# Mutational analysis of a nanobody designed against Pseudonocardia cupin domain-containing protein 5

Target, cupin domain-containing protein 5 from Pseudonocardia (possibly a single domain of it): MFQNNSVLVPTTLADAVIHLHGDGAAEAAARRGGTAPGRWTVAAVRARSDADLHSDVWERHADGDEVLCAMSGGFDVHVRAADGGRETVVALTAPGSAVVVPAATWHRVSVRDPGDLLAVTRRSGTTHEHVREPGRPR

Starting binder, a 116-residue nanobody (VHH): QVQLVESGGGLVQPGGRLRLSCAASGFDLEDAIMQWYRQSPGTERELVAAIFIDDGSTDYGDSVKGRFTISRDNAKTTVYLEMNSLKPEDTATYYCSAFQDYRTYWGRGTQVTVSS

Folding the sequences together gives this model.
Amino acid sequence: MFQNNSVLVPTTLADAVIHLHGDGAAEAAARRGGTAPGRWTVAAVRARSDADLHSDVWERHADGDEVLCAMSGGFDVHVRAADGGRETVVALTAPGSAVVVPAATWHRVSVRDPGDLLAVTRRSGTTHEHVREPGRPR
Amino acid sequence: QVQLVESGGGLVQPGGRLRLSCAASGFDLEDAIMQWYRQSPGTERELVAAIFIDDGSTDYGDSVKGRFTISRDNAKTTVYLEMNSLKPEDTATYYCSAFQDYRTYWGRGTQVTVSS
Repeated sequence: MFQNNSVLVPTTLADAVIHLHGDGAAEAAARRGGTAPGRWTVAAVRARSDADLHSDVWERHADGDEVLCAMSGGFDVHVRAADGGRETVVALTAPGSAVVVPAATWHRVSVRDPGDLLAVTRRSGTTHEHVREPGRPR
Repeated sequence: QVQLVESGGGLVQPGGRLRLSCAASGFDLEDAIMQWYRQSPGTERELVAAIFIDDGSTDYGDSVKGRFTISRDNAKTTVYLEMNSLKPEDTATYYCSAFQDYRTYWGRGTQVTVSS
């Protein structure tokens, strides 16, 4: 849908993201990926199963905290200590349930009930690691 | 618009080899996980191989370990699957997939048929 300066036009997060900049500006953009510094990105995903979220991969965002919100369905946010030790799980089971994942915290998300997950993420400095028992297809 | 286009499929004899390619466009792959999946008629889609574009680390399904190799080009726009020692049970449609920002993208698939 066309944007113009005199009319607010909605954006669907299924097809686009919103970038939040340090100066307070926000803009809708195509989903192009990347790790540009100095911004957070608001994205949403329809997750039908663990595969849609790559639940078998740990993620770590070194440069900022991440907000994860269950808009519908339910999700388990798995968090582990930096040394690869103890894991804990935060369940997001009511609509609007959210958690802040601190910067540089290894985490992964699995699907409890299919639904929509919203993420606000600073992707600069993002790294990945396979779950310790890798290689099993879902 | 994000697009994944597979190529390199075909008919091959048991013990043969093929190289599949997946060209990605409309997308900065820098933090993507790129994957190959396959599906035979009457079965569920299964993970064959994955590569983390950021550091080049890889993962493989048990049935292809040691026979298949996933890799990427230096420009990070194309992902390959080298398939060696092919068996009839490798016959399937092979799909390229990209995961980034909690979204999965799929190609249309390329057919691989292994038969004598």

The target site considered here combined strand residues, including V45, V57, E59, H61, E66, H107, A119, H128 and H130, with the helical residues A51 and D52. Loops contributed L13 to A16, R31 to T35, L53, H54, D56 and R123. Numbering is sequential along each chain and follows no antibody scheme, and all mutations were in the binder.

None of these binders was made or assayed, so all structures and binding effects are computed predictions. Each trial modified the best design so far, initially the starting nanobody, which could not be placed reliably on the target.

## Trial 1: D28E/I33K/D59S

This trial lengthened an acidic side chain and replaced an isoleucine with lysine in CDR1, and removed a negative charge from CDR2. The original residues had no assignable partners. Predicted binding went down relative to the starting design, which was kept. The variant also lacked a reliable placement, so the loss could not be traced to a contact or to any one mutation.

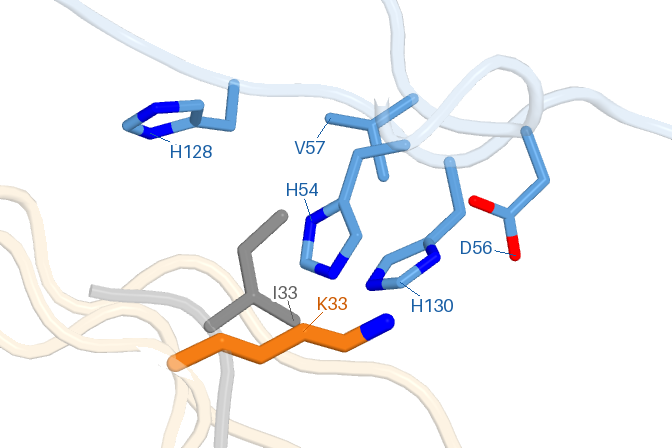
Binder mutation I33K, with the old side chain in gray, the new one in orange, and target H54, D56, V57, H128 and H130 in blue. Only one of the repeated predictions is pictured each time, with dashes for its possible hydrogen bonds; only those that persist from model to model count as bonds in the text.

## Trial 2: T104R

T104R exchanged a small polar CDR3 residue, whose contacts were unknown, for a long cationic one. Predicted affinity for the target was roughly maintained, and the mutation was not adopted. Arginine can form salt bridges beyond the reach of threonine, but on its own it did not establish a defined binding mode.

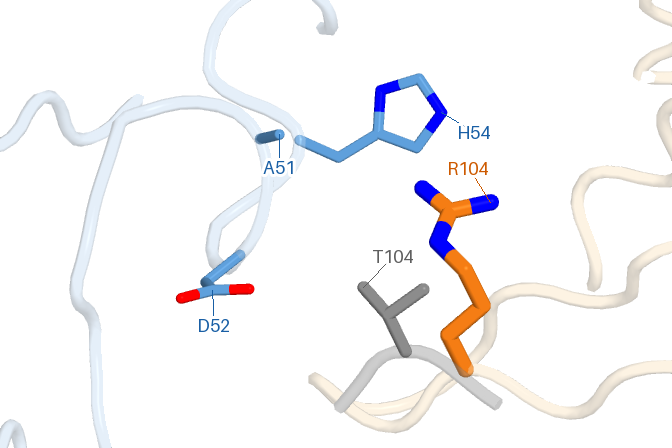
Binder mutation T104R with target A51, D52 and H54.

## Trial 3: Y102K

Y102K replaced an aromatic ring in CDR3 with a flexible chain ending in an amine. No partner could be assigned to the tyrosine. The mutation did not appreciably move predicted binding and was set aside. The complex remained uncertain, leaving it unclear whether the position was unimportant or whether gains and losses had cancelled.

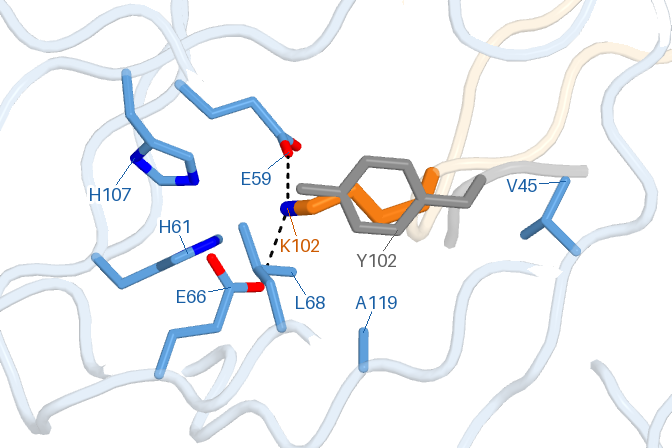
Binder mutation Y102K with target residues including E59, H61, E66 and H107.

## Trial 4: F52L

F52L made a CDR2 residue of undetermined contacts smaller and aliphatic. Judged against the best design so far, it conferred essentially no change in computed binding and was not retained. No dependable pose emerged, although the result suggested that the starting design did not rely on this ring.

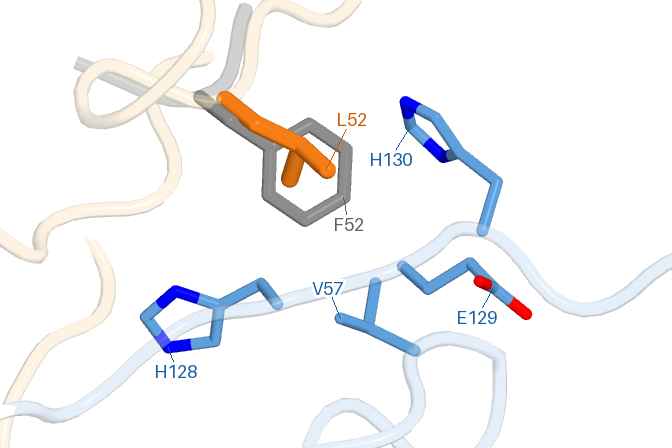
Binder mutation F52L with target V57, H128, E129 and H130.

## Trial 5: E30P/Q35M/D59S

Proline and methionine were introduced into CDR1 and serine into CDR2, at positions with no established partners. The variant's modelled grip on the target loosened, and it was discarded. Its orientation was too uncertain to explain the loss. D59S was shared with trial 1, but the backbone restriction of proline or the loss of a polar amide could also have been responsible.

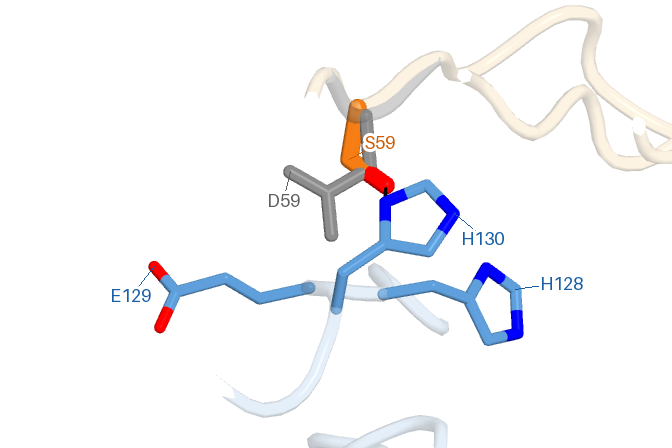
Binder mutation D59S with target H128, E129 and H130, the old binder being superimposed on the new pose.

## Trial 6: D59W

D59W placed a bulky indole at a CDR2 position whose contacts were still undefined. Predicted binding fell relative to the starting design, which remained the best so far. Again there was no trustworthy pose. Every variant lacking binder D59 had fared worse, consistent with a useful role for the aspartate, although only this trial changed it alone and the size of tryptophan may have mattered too.

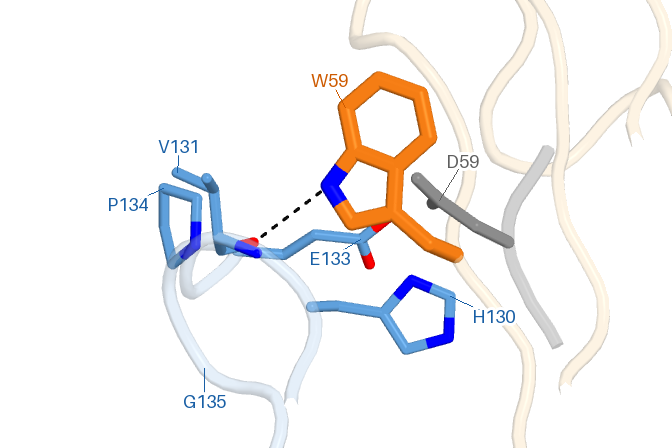
Binder mutation D59W with target H130, V131, E133, P134 and G135.

## Trial 7: Q100V

Q100V substituted a branched hydrophobic side chain for a CDR3 amide with no known partner. Computed affinity stayed about level, and glutamine was kept. The variant could not be positioned with confidence, so no contact accounted for this tolerance.

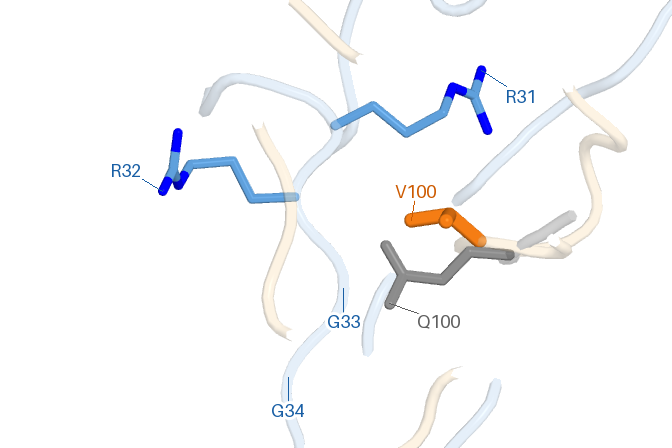
Binder mutation Q100V with target R31, R32, G33 and G34.

## Trial 8: F27T/F52L/F99R

A phenylalanine was replaced in each CDR, none of them having defined contacts. The combination impaired predicted binding and was dropped. No reliable complex was available to interpret. Because F52L alone had been neutral, the cost more plausibly involved F27T or F99R, both of which traded hydrophobic surface for polar groups, but their effects were not separated.

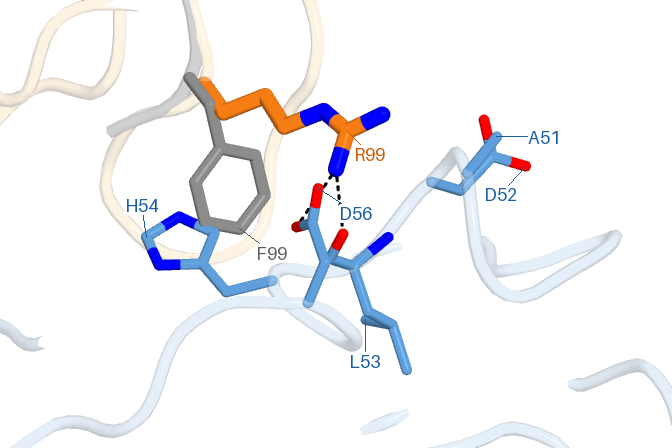
Binder mutation F99R with target A51, D52, L53, H54 and D56.

## Trial 9: Y102D

Y102D put a short acidic side chain in place of the CDR3 tyrosine, whose partners remained unresolved. Compared with the best design so far, it conferred diminished predicted binding and was rejected. The pose stayed uncertain. Since lysine had been tolerated here, the negative charge or short reach of aspartate was a likelier cause than loss of the ring.

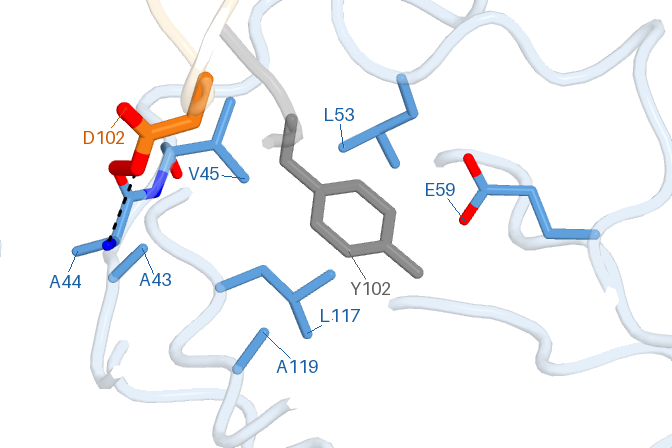
Binder mutation Y102D with target residues including V45, L53, E59 and A119.

## Trial 10: D28H/D54G/R103Y

These mutations removed acidic side chains from CDR1 and CDR2 and a basic one from CDR3, none with assignable contacts. The predicted grip neither tightened nor loosened appreciably, and the starting design was kept.

This variant could nevertheless be placed on the target. Binder H28 lay against target R32, with a hydrogen bond between their backbones, and binder Y103 rested on target R31. Binder G54 made no persistent contact. Engaging this glycine-rich and possibly flexible target loop was apparently insufficient to give an advantage.

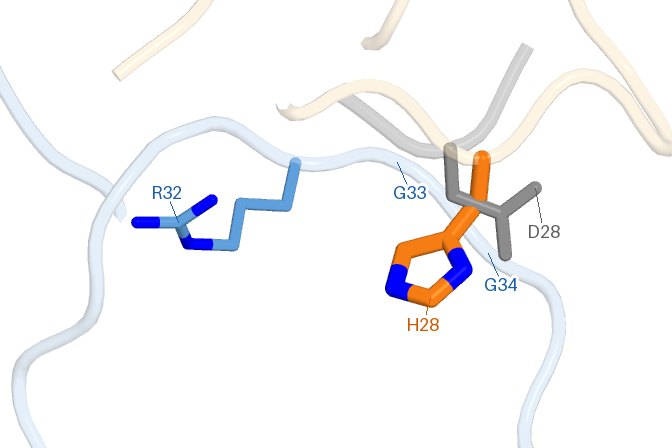
Binder mutation D28H with target R32, G33 and G34.

## Trial 11: F27A

F27A cut a CDR1 aromatic side chain, without known partners in the starting design, back to a methyl group. Predicted binding was about flat, and the mutation was not carried forward. Binder A27 sat against target R32. As in trial 10, contact with this loop came without a clear benefit, and the ring appeared dispensable in this background.

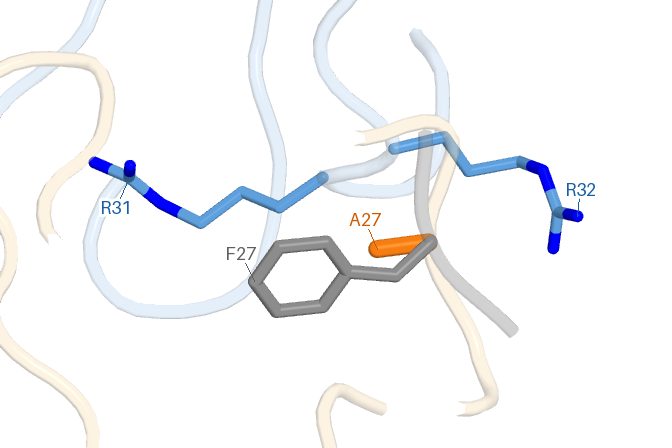
Binder mutation F27A with target R31 and R32.

## Trial 12: F99L/Y102K/T104R

This trial combined a smaller hydrophobic residue at position 99 with the basic residues of trials 2 and 3, all in CDR3. The original side chains had no defined contacts. Predicted affinity improved greatly, and the variant became the best design so far.

Binder L99 packed against target H54 and V57. Binder K102 formed salt bridges with target E59 and E66, hydrogen-bonded to H54 and H107, and lay against H54 and A119. Binder R104 paired with target D56, rested on A51 and D52, and hydrogen-bonded to the L53 backbone, while its own backbone bonded to that of D52.

The cationic side chains thus complemented acidic parts of the site. Neither had helped alone, which suggested that they needed each other, L99, or both. Leucine may have allowed the loop to seat, but F99L was not examined alone and its share remained unknown.

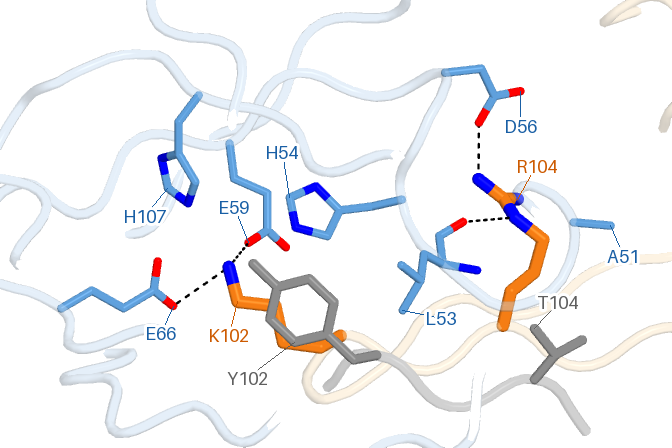
Binder mutations Y102K and T104R with target A51, L53, H54, D56, E59, E66 and H107.

## Trial 13: F52V

F52V shortened a CDR2 side chain that had packed against target H128. The mutation improved predicted binding and was carried forward.

Binder V52 had no lasting contact with the target. Packing was also lost between binder D28 and target R32, and between binder K102 and target H54, so the contacts did not explain the gain. A smaller residue may have eased crowding near target H128. The neutral result for F52L did not exclude this, since leucine is larger than valine and was tried before CDR3 had a defined seat.

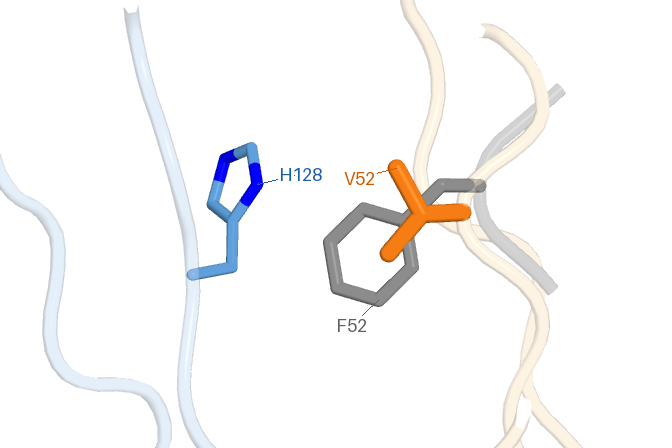
Binder mutation F52V with target H128.

## Trial 14: I33Y

I33Y introduced a phenol ring in CDR1, where isoleucine had touched target H128. Judged against the best design so far, it conferred improved computed binding and was adopted.

Binder Y33 packed against target V57, H128 and H130 and hydrogen-bonded to H130. Binder K102 regained its packing against target H54, whereas hydrogen bonds from binder D31 and R104 to the backbones of target G34 and L53, respectively, were lost. A broad ring with a polar tip probably suited this histidine-rich surface. Lysine at this position had been tried only with other mutations in the starting background, so it offered no direct comparison.

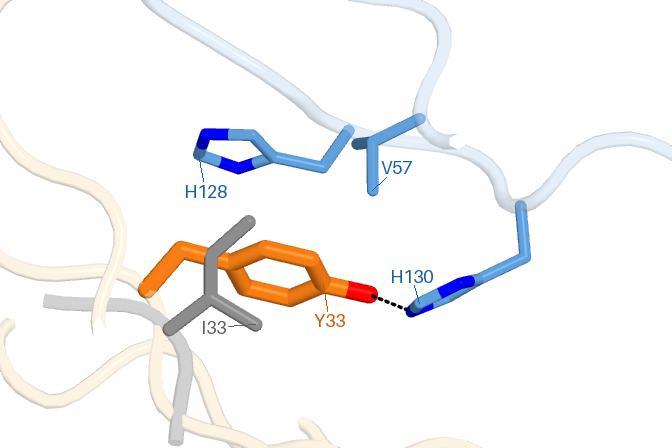
Binder mutation I33Y with target V57, H128 and H130.

## Trial 15: Y33I/K102Y/R104T

These mutations restored three starting residues while leaving V52 and L99 in place. Binder Y33 had covered target V57, H128 and H130. Binder K102 had engaged target E59, E66, H54, H61, H107 and A119, and binder R104 had contacted target A51 to L53 and D56. The modelled grip loosened greatly, and the trial 14 design was kept.

Binder I33 reached only target H128. Binder Y102 hydrogen-bonded to target E66 and lay against E66 and A119, but lacked the salt bridges and histidine bonds of lysine. Binder T104 merely grazed target A51 to H54. Binder D31 lost its salt bridge to target R123 and regained its bond to the G34 backbone, while binder Q35 gained contacts with target H130. Lost charge pairing and aromatic packing probably both contributed, though the individual costs were not resolved.

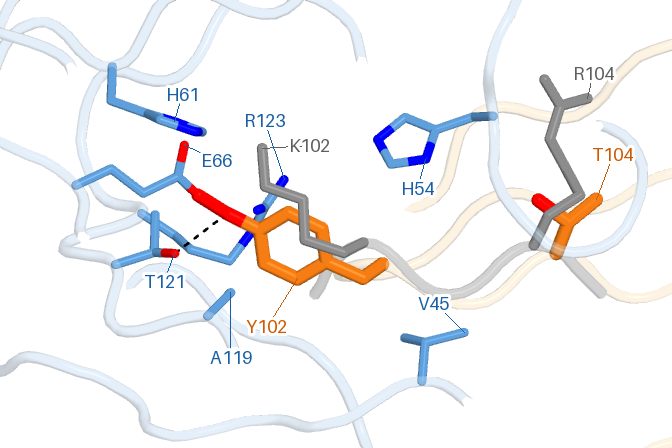
Binder mutations K102Y and R104T with target V45, H54, H61, E66, A119, T121 and R123.

## Trial 16: D54S

D54S removed the charge from a CDR2 residue that made no stable contact with the target. Predicted affinity was approximately maintained, and the mutation was not adopted. Binder S54 likewise found no steady partner, although binder R104 recovered its hydrogen bond to the backbone of target L53. Binder position 54 probably lay too far outside the interface to matter.

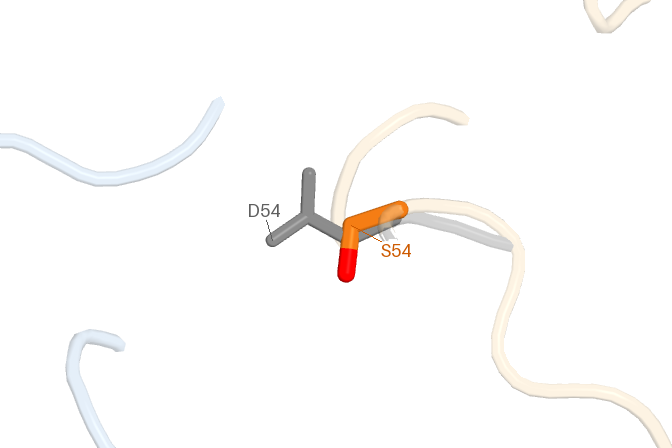
Binder mutation D54S, with no target residue near enough to be drawn.

## Final design and target preferences

The best design overall was that of trial 14, carrying I33Y/F52V/F99L/Y102K/T104R. It was predicted to bind far better than the starting nanobody, with a confidently modelled interface.

Final sequence: QVQLVESGGGLVQPGGRLRLSCAASGFDLEDAYMQWYRQSPGTERELVAAIVIDDGSTDYGDSVKGRFTISRDNAKTTVYLEMNSLKPEDTATYYCSALQDKRRYWGRGTQVTVSS

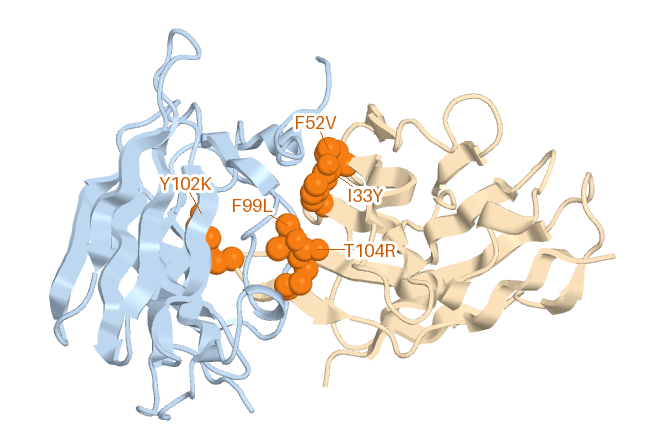
The final complex, with the target in pale blue, the binder in pale orange and side chains that differ from the start as orange spheres.

Unchanged residues completed the modelled interface. Binder D31 and D101 formed salt bridges with target R123, and binder F27 and D28 contacted target R31. Binder R103 hydrogen-bonded to the backbones of target L13, A14 and A44, despite lying near the like charge of R31. In the binder framework, Y37 bonded to target D56, W106 bonded to the backbone of target A51, and L47 rested on target H130.

The predictions chiefly favor a CDR3 that meets the target's acidic residues with long basic side chains: lysine at 102 for target E59, E66 and the neighboring histidines, and arginine at 104 for target D56, accompanied by leucine at 99 against target H54 and V57. These are best treated as a set, since neither basic residue helped alone. In that setting, the predictions also favor a small hydrophobic residue at binder position 52 and tyrosine at 33 to cover target V57, H128 and H130. They disfavor aspartate at binder position 102, joint reversion of positions 33, 102 and 104 and, more tentatively, replacement of binder D59. Changing binder D54 offered no predicted benefit.